# Design review: a nanobody against a SpoVT-AbrB domain-containing protein

The target was a SpoVT-AbrB domain-containing protein from Bacillaceae.

Target sequence: MVIFTGKTYKNDKGYLYIPVTWREEFNLRSGKVVGIDYKNDCLVIDSKPSREYKQKIDSKGNLTIPLDLREKLHSNNFHIIIEQLEERIILAPILD

Starting nanobody, numbered sequentially: EVQLVESGGGVVQPGRSLRLSCAASGFTFSDDNMHWVRQAPGKGLEWIGNIDTGGSTEYNPSLKSLVTISRDDSTNTLYLQMNSLRAEDTAIYYCARQANDDDYDSGRKILTFSWGKGTLVTVSS

Predicted starting complex, target first:
């Protein structure tokens, strides 16, 4: 099931806030390590061990996006999309 | 270089019809599923429907009788026809391109999207 959250990520800020609802459903507590991959101008975020980048969720529910990933992205604004069954977050670019 | 540009929005009276367009470039339009999504003031995103590469459509059940999605692969254009517009249809309307990729680890697909900036439809007397 795909959920369009209506929330956005701003690449010039470089951190993603994960809402409490999804952090609770996906068991993404503070200090949890998630994986991040780049694919089709999107960022793919889940707990798979094969993801290229690893980042910890901070005490406020934020995830810092690594600088070299941020530099690959061509858009500044992204819709936050949930792929619920895969327990996955997609940052999908809003094209200028 | 992928671009999606929505147009056709504006102020319309209740009960009227409106056709929105989404001009696509920078990818092979005919290879991708396309979606319409809207966001009313103060609300979350609401999925309107999609159209697959073969022209088959799927709609949000609450909107199914009011909307029609079509595509013209020769002009790389996605359309949304809306009928019997109501004040609650006031929203920003977005087109979104869906690409499907293999997720090697799971054998499942990863759904990735690109979004236009939207076109505003205001339904007001």
């Amino acid at each position: 099931m795909v959920i369009f959250t209506g929330k956005t990520y701003k690449n010039d800020k470089g951190y993603l806030y994960i809402p409490v609802t999804w952090r609770e459903e996906f068991n993404l507590r503070s200090g949890k390590v998630v994986g991040i991959d780049y694919k089709n101008d999107c960022l793919v975020i889940d707990s798979k061990p094969s993801r290229e980048y690893k980042q910890k969720i901070d005490s406020k529910g934020n995830l810092t996006i690594p600088l070299d990933l941020r530099e690959k992205l061509h858009s500044n604004n992204f819709h936050i999309i949930i792929e619920q069954l895969e327990e996955r977050i997609i940052l999908a670019p809003i094209l200028d | 270089e992928v671009q999606l540009v929505e147009s056709g929005g504006g102020v319309v009276q209740p009960g009227r019809s409106l056709r929105l367009s989404c001009a696509a470039s920078g990818f092979t339009f005919s290879d991708d599923n396309m979606h319409w999504v809207r966001q009313a003031p103060g609300k979350g995103l609401e999925w309107i429907g999609n159209i697959d590469t073969g022209g088959s459509t799927e709609y949000n059940p609450s909107l199914k009788s009011l909307v029609t999605i079509s595509r013209d692969d020769s002009t790389n254009t996605l359309y949304l026809q809306m009928n019997s517009l109501r004040a609650e249809d006031t929203a920003i309307y977005y087109c979104a391109r869906q690409a499907n990729d293999d997720d090697y680890d799971s054998g499942r697909k990863i759904l990735t999207f690109s979004w236009g900036k939207g076109t505003l439809v205001t339904v007001s007397s």

All structures and binding changes described here were predicted by computation, and none was measured.

## 1. D101N+R108N

In the binder's CDR3 loop, D101 hydrogen-bonded to target N40, and R108 formed a salt bridge with target E86. The pair of mutations was predicted to be affinity-reducing. No reliable pose emerged, so the lost charges were only a possible cause. The starting design remained the current lead.

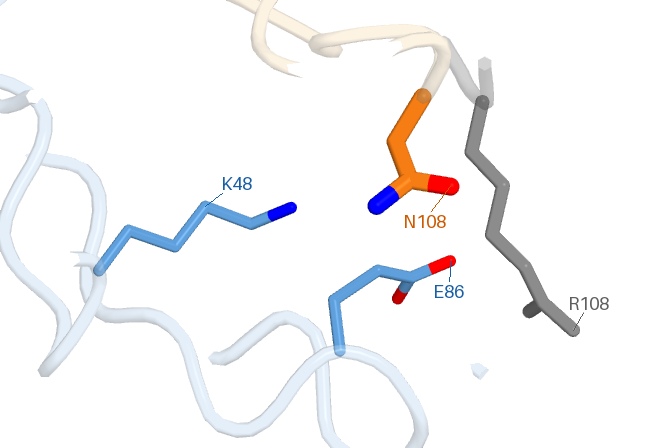
R108N near target K48 and E86, with the old side chain gray, the new one orange and target residues blue. The close-ups each come from a single predicted structure, whose polar contacts are dashed; some don't hold up in repeat predictions, and the text doesn't count them.

## 2. D105G

Binder D105, in CDR3, lay against target K48 and hydrogen-bonded to target S50. The mutation compromised predicted affinity. The complex could not be modelled confidently, but removing the side chain plausibly cost those contacts.

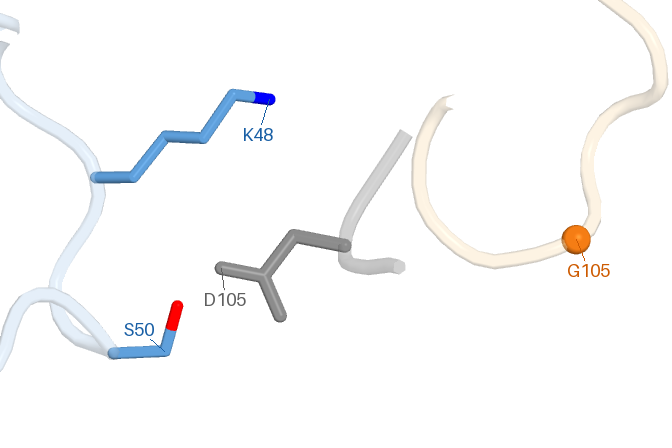
D105G laid onto the earlier design's pose, with target K48 and S50.

## 3. D103Q+I110W

In CDR3, D103 formed salt bridges with target K48, R51 and R88, while sitting near the like-charged target D46. Binder I110 touched target K39, V44 and R88. With both mutations, binding was predicted to be poorer. The pose was uncertain, and either lost charge pairing or tryptophan's bulk could have been responsible.

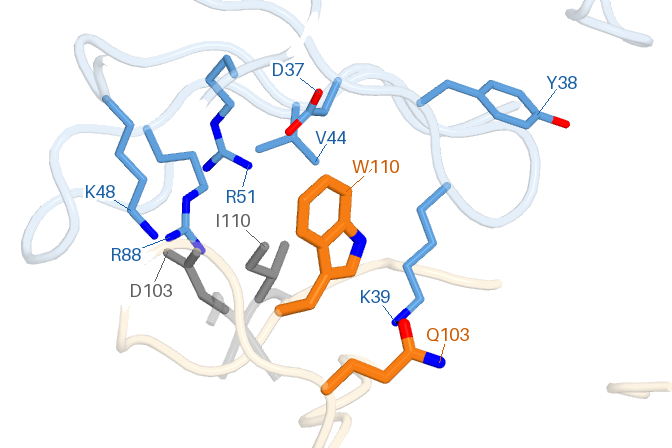
D103Q+I110W with target D37, Y38, K39, V44, K48, R51 and R88.

## 4. L111T

CDR3 residue L111 hydrogen-bonded to target E83 through its backbone. The model expected binding to rise, and this design became the current lead.

T111 hydrogen-bonded to target E83 and packed against both it and target I90. Threonine's hydroxyl and methyl groups probably suited this mix of carboxylate and hydrocarbon. The pose also shifted: binder H35 reached target F4, binder R108 reached target D37 and S50, and binder V2 and L4 left target L95.

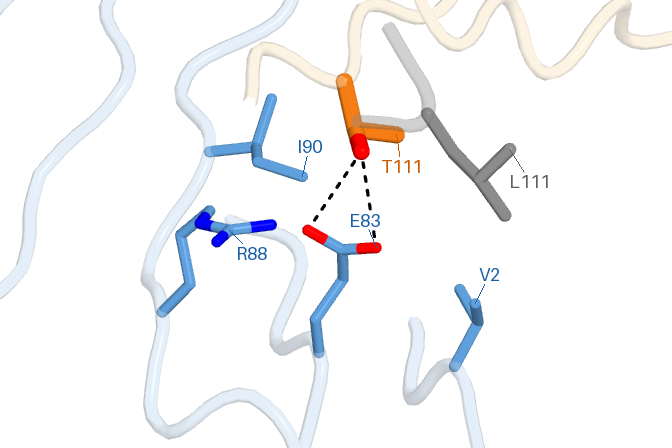
L111T with target V2, E83, R88 and I90.

## 5. D105G+K109P

In the current lead, D105 had no stable target contact, while the backbone of CDR3 residue K109 hydrogen-bonded to target R51. The combination was predicted to be affinity-enhancing and was carried forward.

P109 kept that bond and added packing against target K48 and R88, and the backbone of binder G107 bonded to target S50. Proline may have stiffened the loop favorably, though its effect was not isolated. G105 made no lasting contact; unlike in design 2, the aspartate apparently had little to lose.

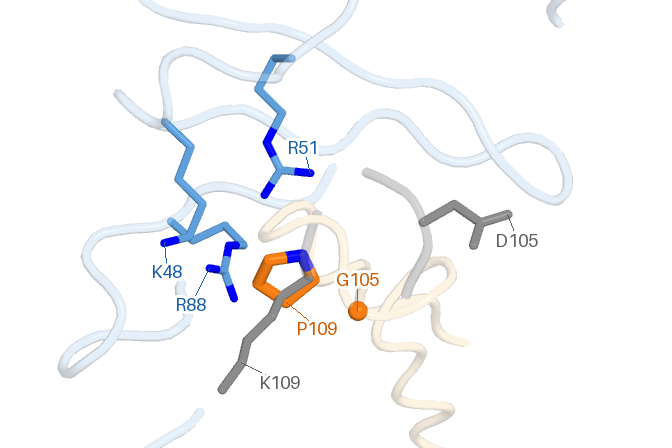
D105G+K109P with target K48, R51 and R88.

## 6. N100Y+T111V

CDR3 residue N100 only grazed target E83, to which binder T111 hydrogen-bonded. These mutations severely compromised predicted affinity. Y100 found no consistent partner, and V111 rested against target E83 and I90 without the hydrogen bond. The salt bridge from binder R108 to target D37 also disappeared. Either mutation could have contributed.

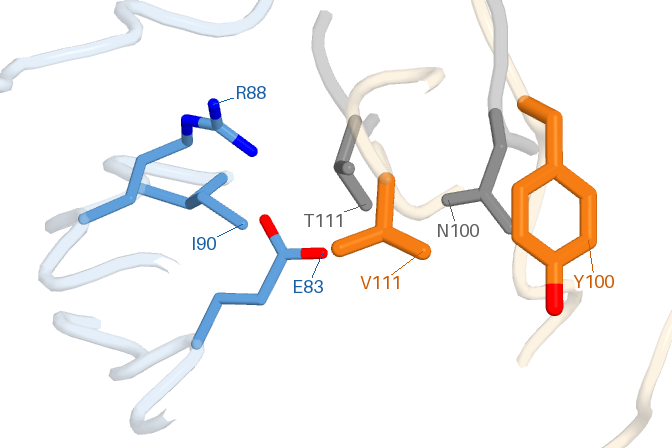
N100Y+T111V with target E83, R88 and I90.

## 7. R108Y+T112S

Binder R108 paired with target D37 and touched target S50, while T112, also in CDR3, lay against target K39 and C42. With both replaced, modelled binding was far poorer.

Y108 touched target K48, and S112 kept target C42 while bonding to target N40. Binder P109 lost its packing on target K48 and R88. Disturbed loop packing may have mattered alongside the missing salt bridge.

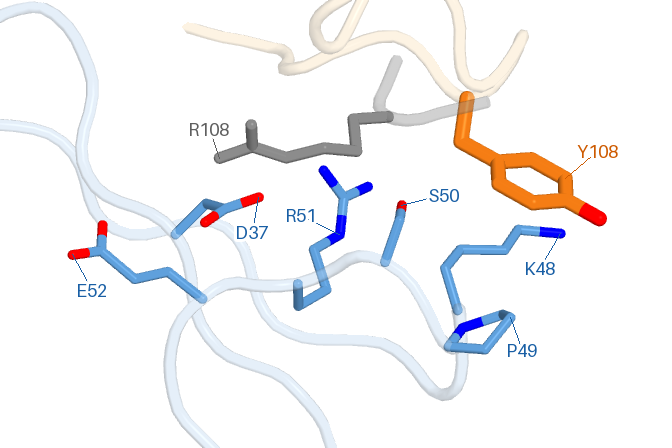
R108Y with target D37, K48, P49, S50, R51 and E52.

## 8. N100Y

Binder N100, in marginal contact with target E83, was now mutated alone. The model expected binding to fall sharply. Y100 made no stable contact, so the contacts did not explain the loss. The result did show that N100Y was costly without T111V.

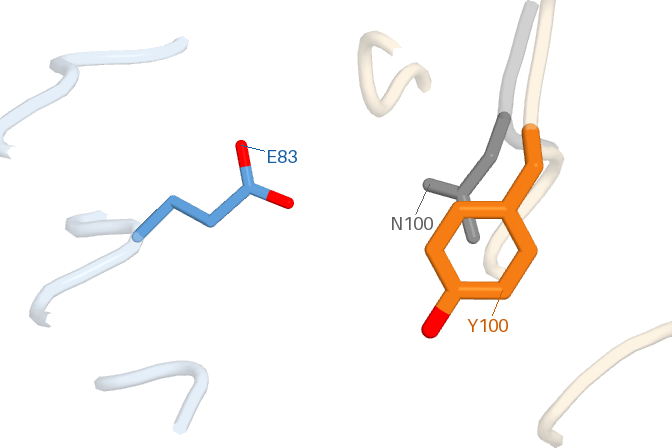
N100Y with target E83.

## 9. D103Q+R108P

Binder D103 had no steady partner by this stage, while R108 still engaged target D37 and S50. The prediction classed this pair as affinity-enhancing, and it joined the current lead.

Q103 stayed out of steady contact. P108 gave up the salt bridge and settled against target K48, S50 and R51, although binder P109 lost its packing and G107 its hydrogen bond. Consecutive prolines may have shaped the loop to fit this surface, but neither mutation was tested alone.

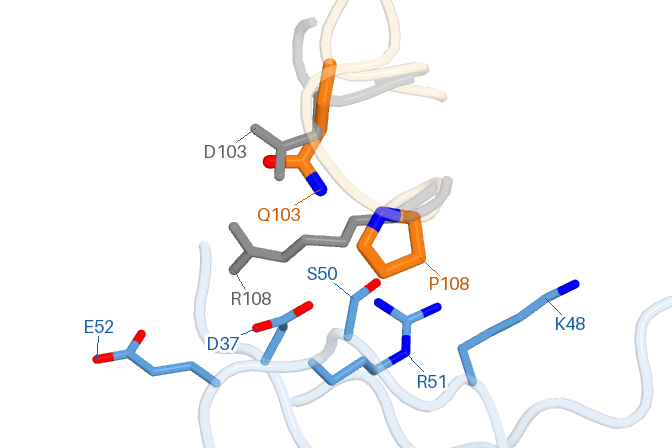
D103Q+R108P with target D37, K48, S50, R51 and E52.

## 10. I110G+T111F

Binder I110 leaned on target K39, and T111 engaged target E83 and I90. The mutations greatly compromised computed affinity.

In a shifted pose, F111 lay across target D37, Y38, K39, C42, L43, V44 and I90, and the G110 backbone bonded to target R88. This broad packing apparently could not offset the losses, which included the bond to target E83 and binder P108's contacts with target S50 and R51.

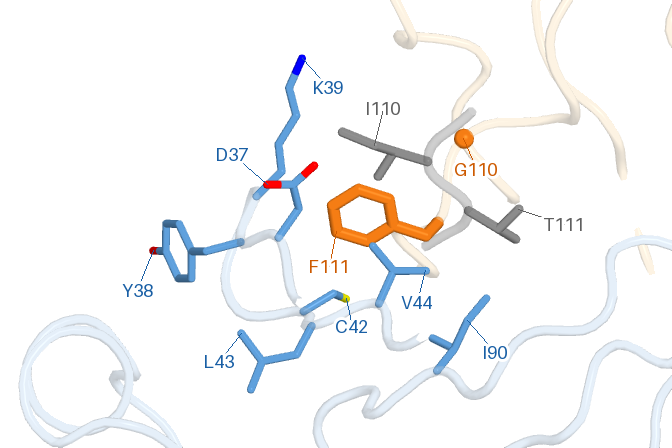
I110G+T111F with target D37, Y38, K39, C42, L43, V44 and I90.

## 11. T111V

Binder T111 hydrogen-bonded to target E83 and touched target I90. With valine there, binding was predicted to be far poorer, and no dependable pose was found. Valine is nearly the same shape but has a methyl in place of the hydroxyl, which pointed to the hydrogen bond as the important feature.

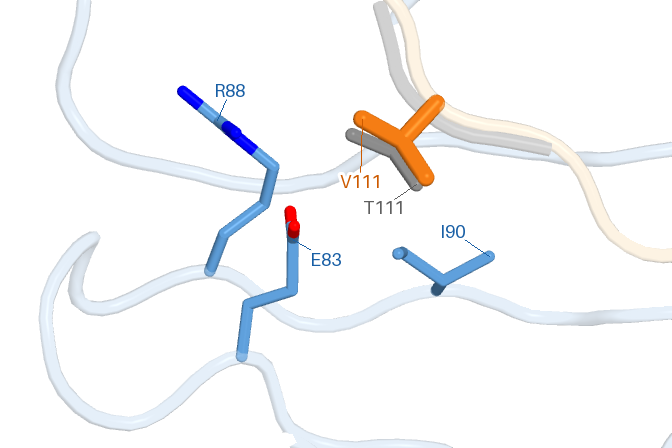
T111V with target E83, R88 and I90.

## 12. I110T

Binder I110 rested on target K39. For I110T, the model expected binding to fall steeply. Yet T110 kept that contact, touched target V44 and hydrogen-bonded to target R51. The contacts did not account for the result; a larger, nonpolar side chain may have better suited the hydrocarbon stem of target K39.

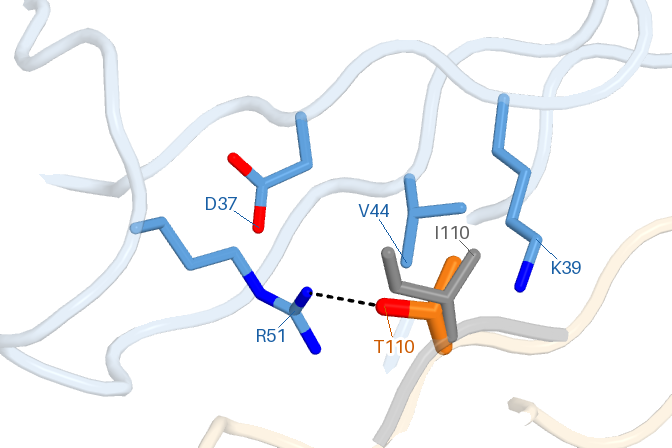
I110T with target D37, K39, V44 and R51.

## 13. I110R+T111Y

Binder I110 and T111 together contacted target K39, E83 and I90. The pair of mutations was predicted to be strongly affinity-reducing. The binder could not be placed with confidence. Arginine may have been repelled by nearby basic target residues, and tyrosine may have been too long to reproduce threonine's bond.

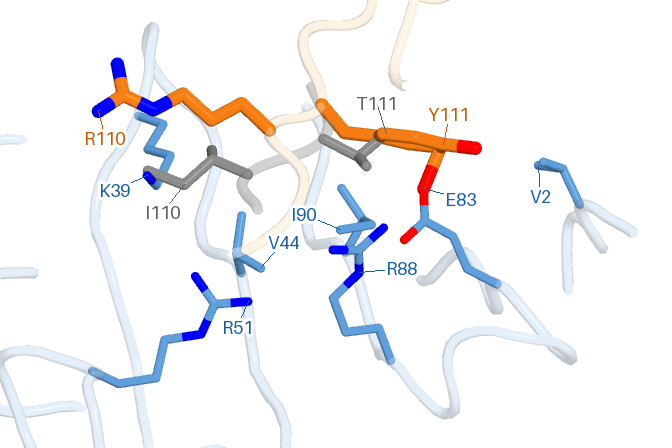
I110R+T111Y with target V2, K39, V44, R51, E83, R88 and I90.

## 14. P108R+T111V

Binder P108 sat against target K48, S50 and R51, and T111 bonded to target E83. The mutations heavily compromised predicted affinity and left the pose unresolved. T111V had done the same alone, so the effect of restoring arginine could not be separated.

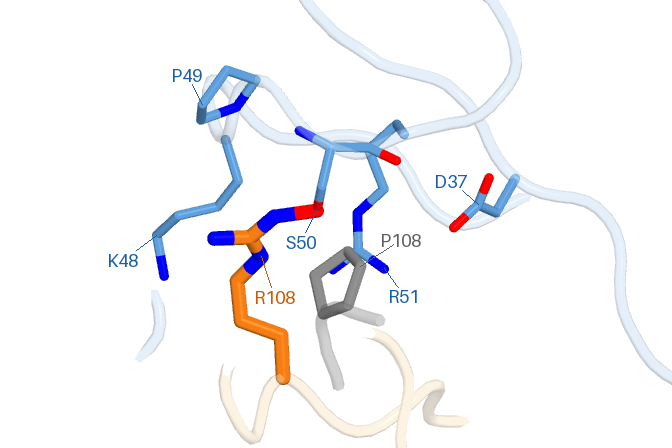
P108R with target D37, K48, P49, S50 and R51.

## 15. P109K+T111I

The backbone of binder P109 bonded to target R51, and T111 bonded to target E83. With these mutations, binding was expected to be far poorer. No trustworthy pose was obtained. Isoleucine, like valine, lacks a hydroxyl, and lysine may also have loosened the loop.

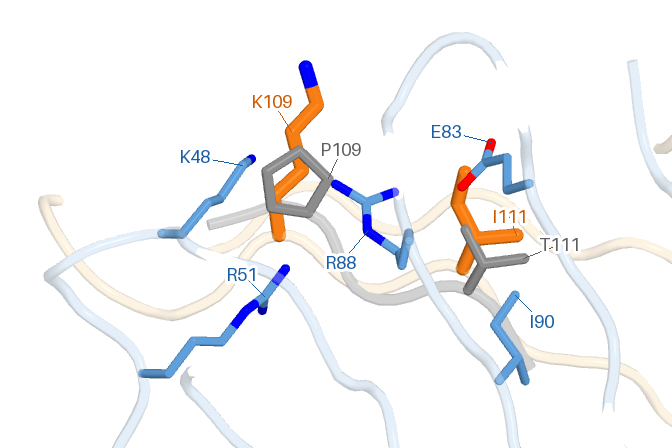
P109K+T111I with target K48, R51, E83, R88 and I90.

## 16. P108E

Binder P108 contacted target K48, S50 and R51. For P108E, the model expected a large fall in binding. E108 touched target K48 and formed a salt bridge with target R51, but binder P109 lost its backbone bond to that arginine. Loop shape seemed to matter more here than complementary charge.

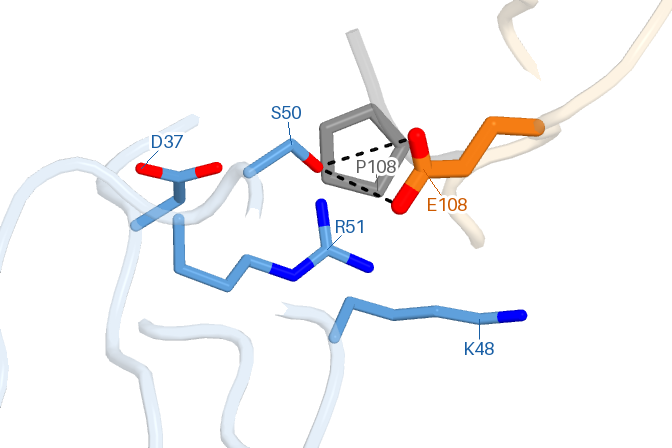
P108E with target D37, K48, S50 and R51.

## The best design and what the target wants

Design 9 was the best overall, carrying D103Q+D105G+R108P+K109P+L111T. Its predicted binding was far better than that of the starting design, and its interface was modelled with moderate confidence.

Final sequence: EVQLVESGGGVVQPGRSLRLSCAASGFTFSDDNMHWVRQAPGKGLEWIGNIDTGGSTEYNPSLKSLVTISRDDSTNTLYLQMNSLRAEDTAIYYCARQANDDQYGSGPPITTFSWGKGTLVTVSS

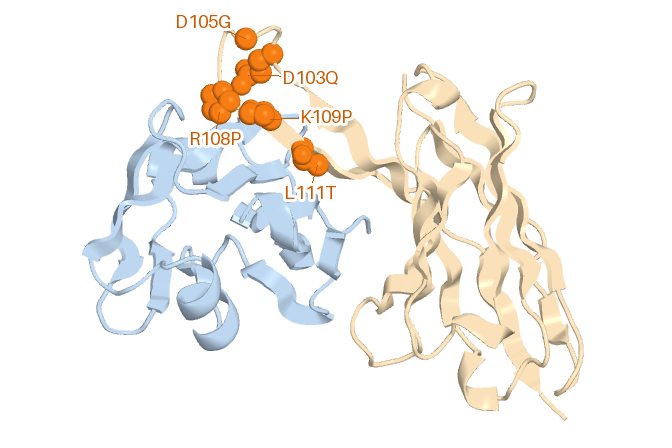
The final complex, with the target pale blue, the binder pale orange and side chains that differ from the start as orange spheres.

The predictions favored a small hydrogen-bonding side chain at binder position 111, where threonine met target E83 and I90. They also favored isoleucine at 110, against target K39, and designs with prolines at 108 and 109, beside the target loop from K48 to R51. Binder Q103 and G105 arrived with those prolines and had no demonstrated benefit of their own.

Unchanged binder residues carried the rest of the modelled interface. H35, V37, L45, W47 and F113 surrounded target F4, and W115 covered target H79, I81, A92 and L95, suggesting that this largely aromatic and nonpolar surface is worth keeping. Binder D101 formed a salt bridge with target K39, and T112 touched target K39 and C42.

The predictions disfavored tyrosine at binder position 100, glutamate at 108, threonine at 110 and valine at 111. Bulkier replacements for T111 also fared poorly, though they were tested only alongside other mutations. Extra contacts were no guarantee of better predicted binding.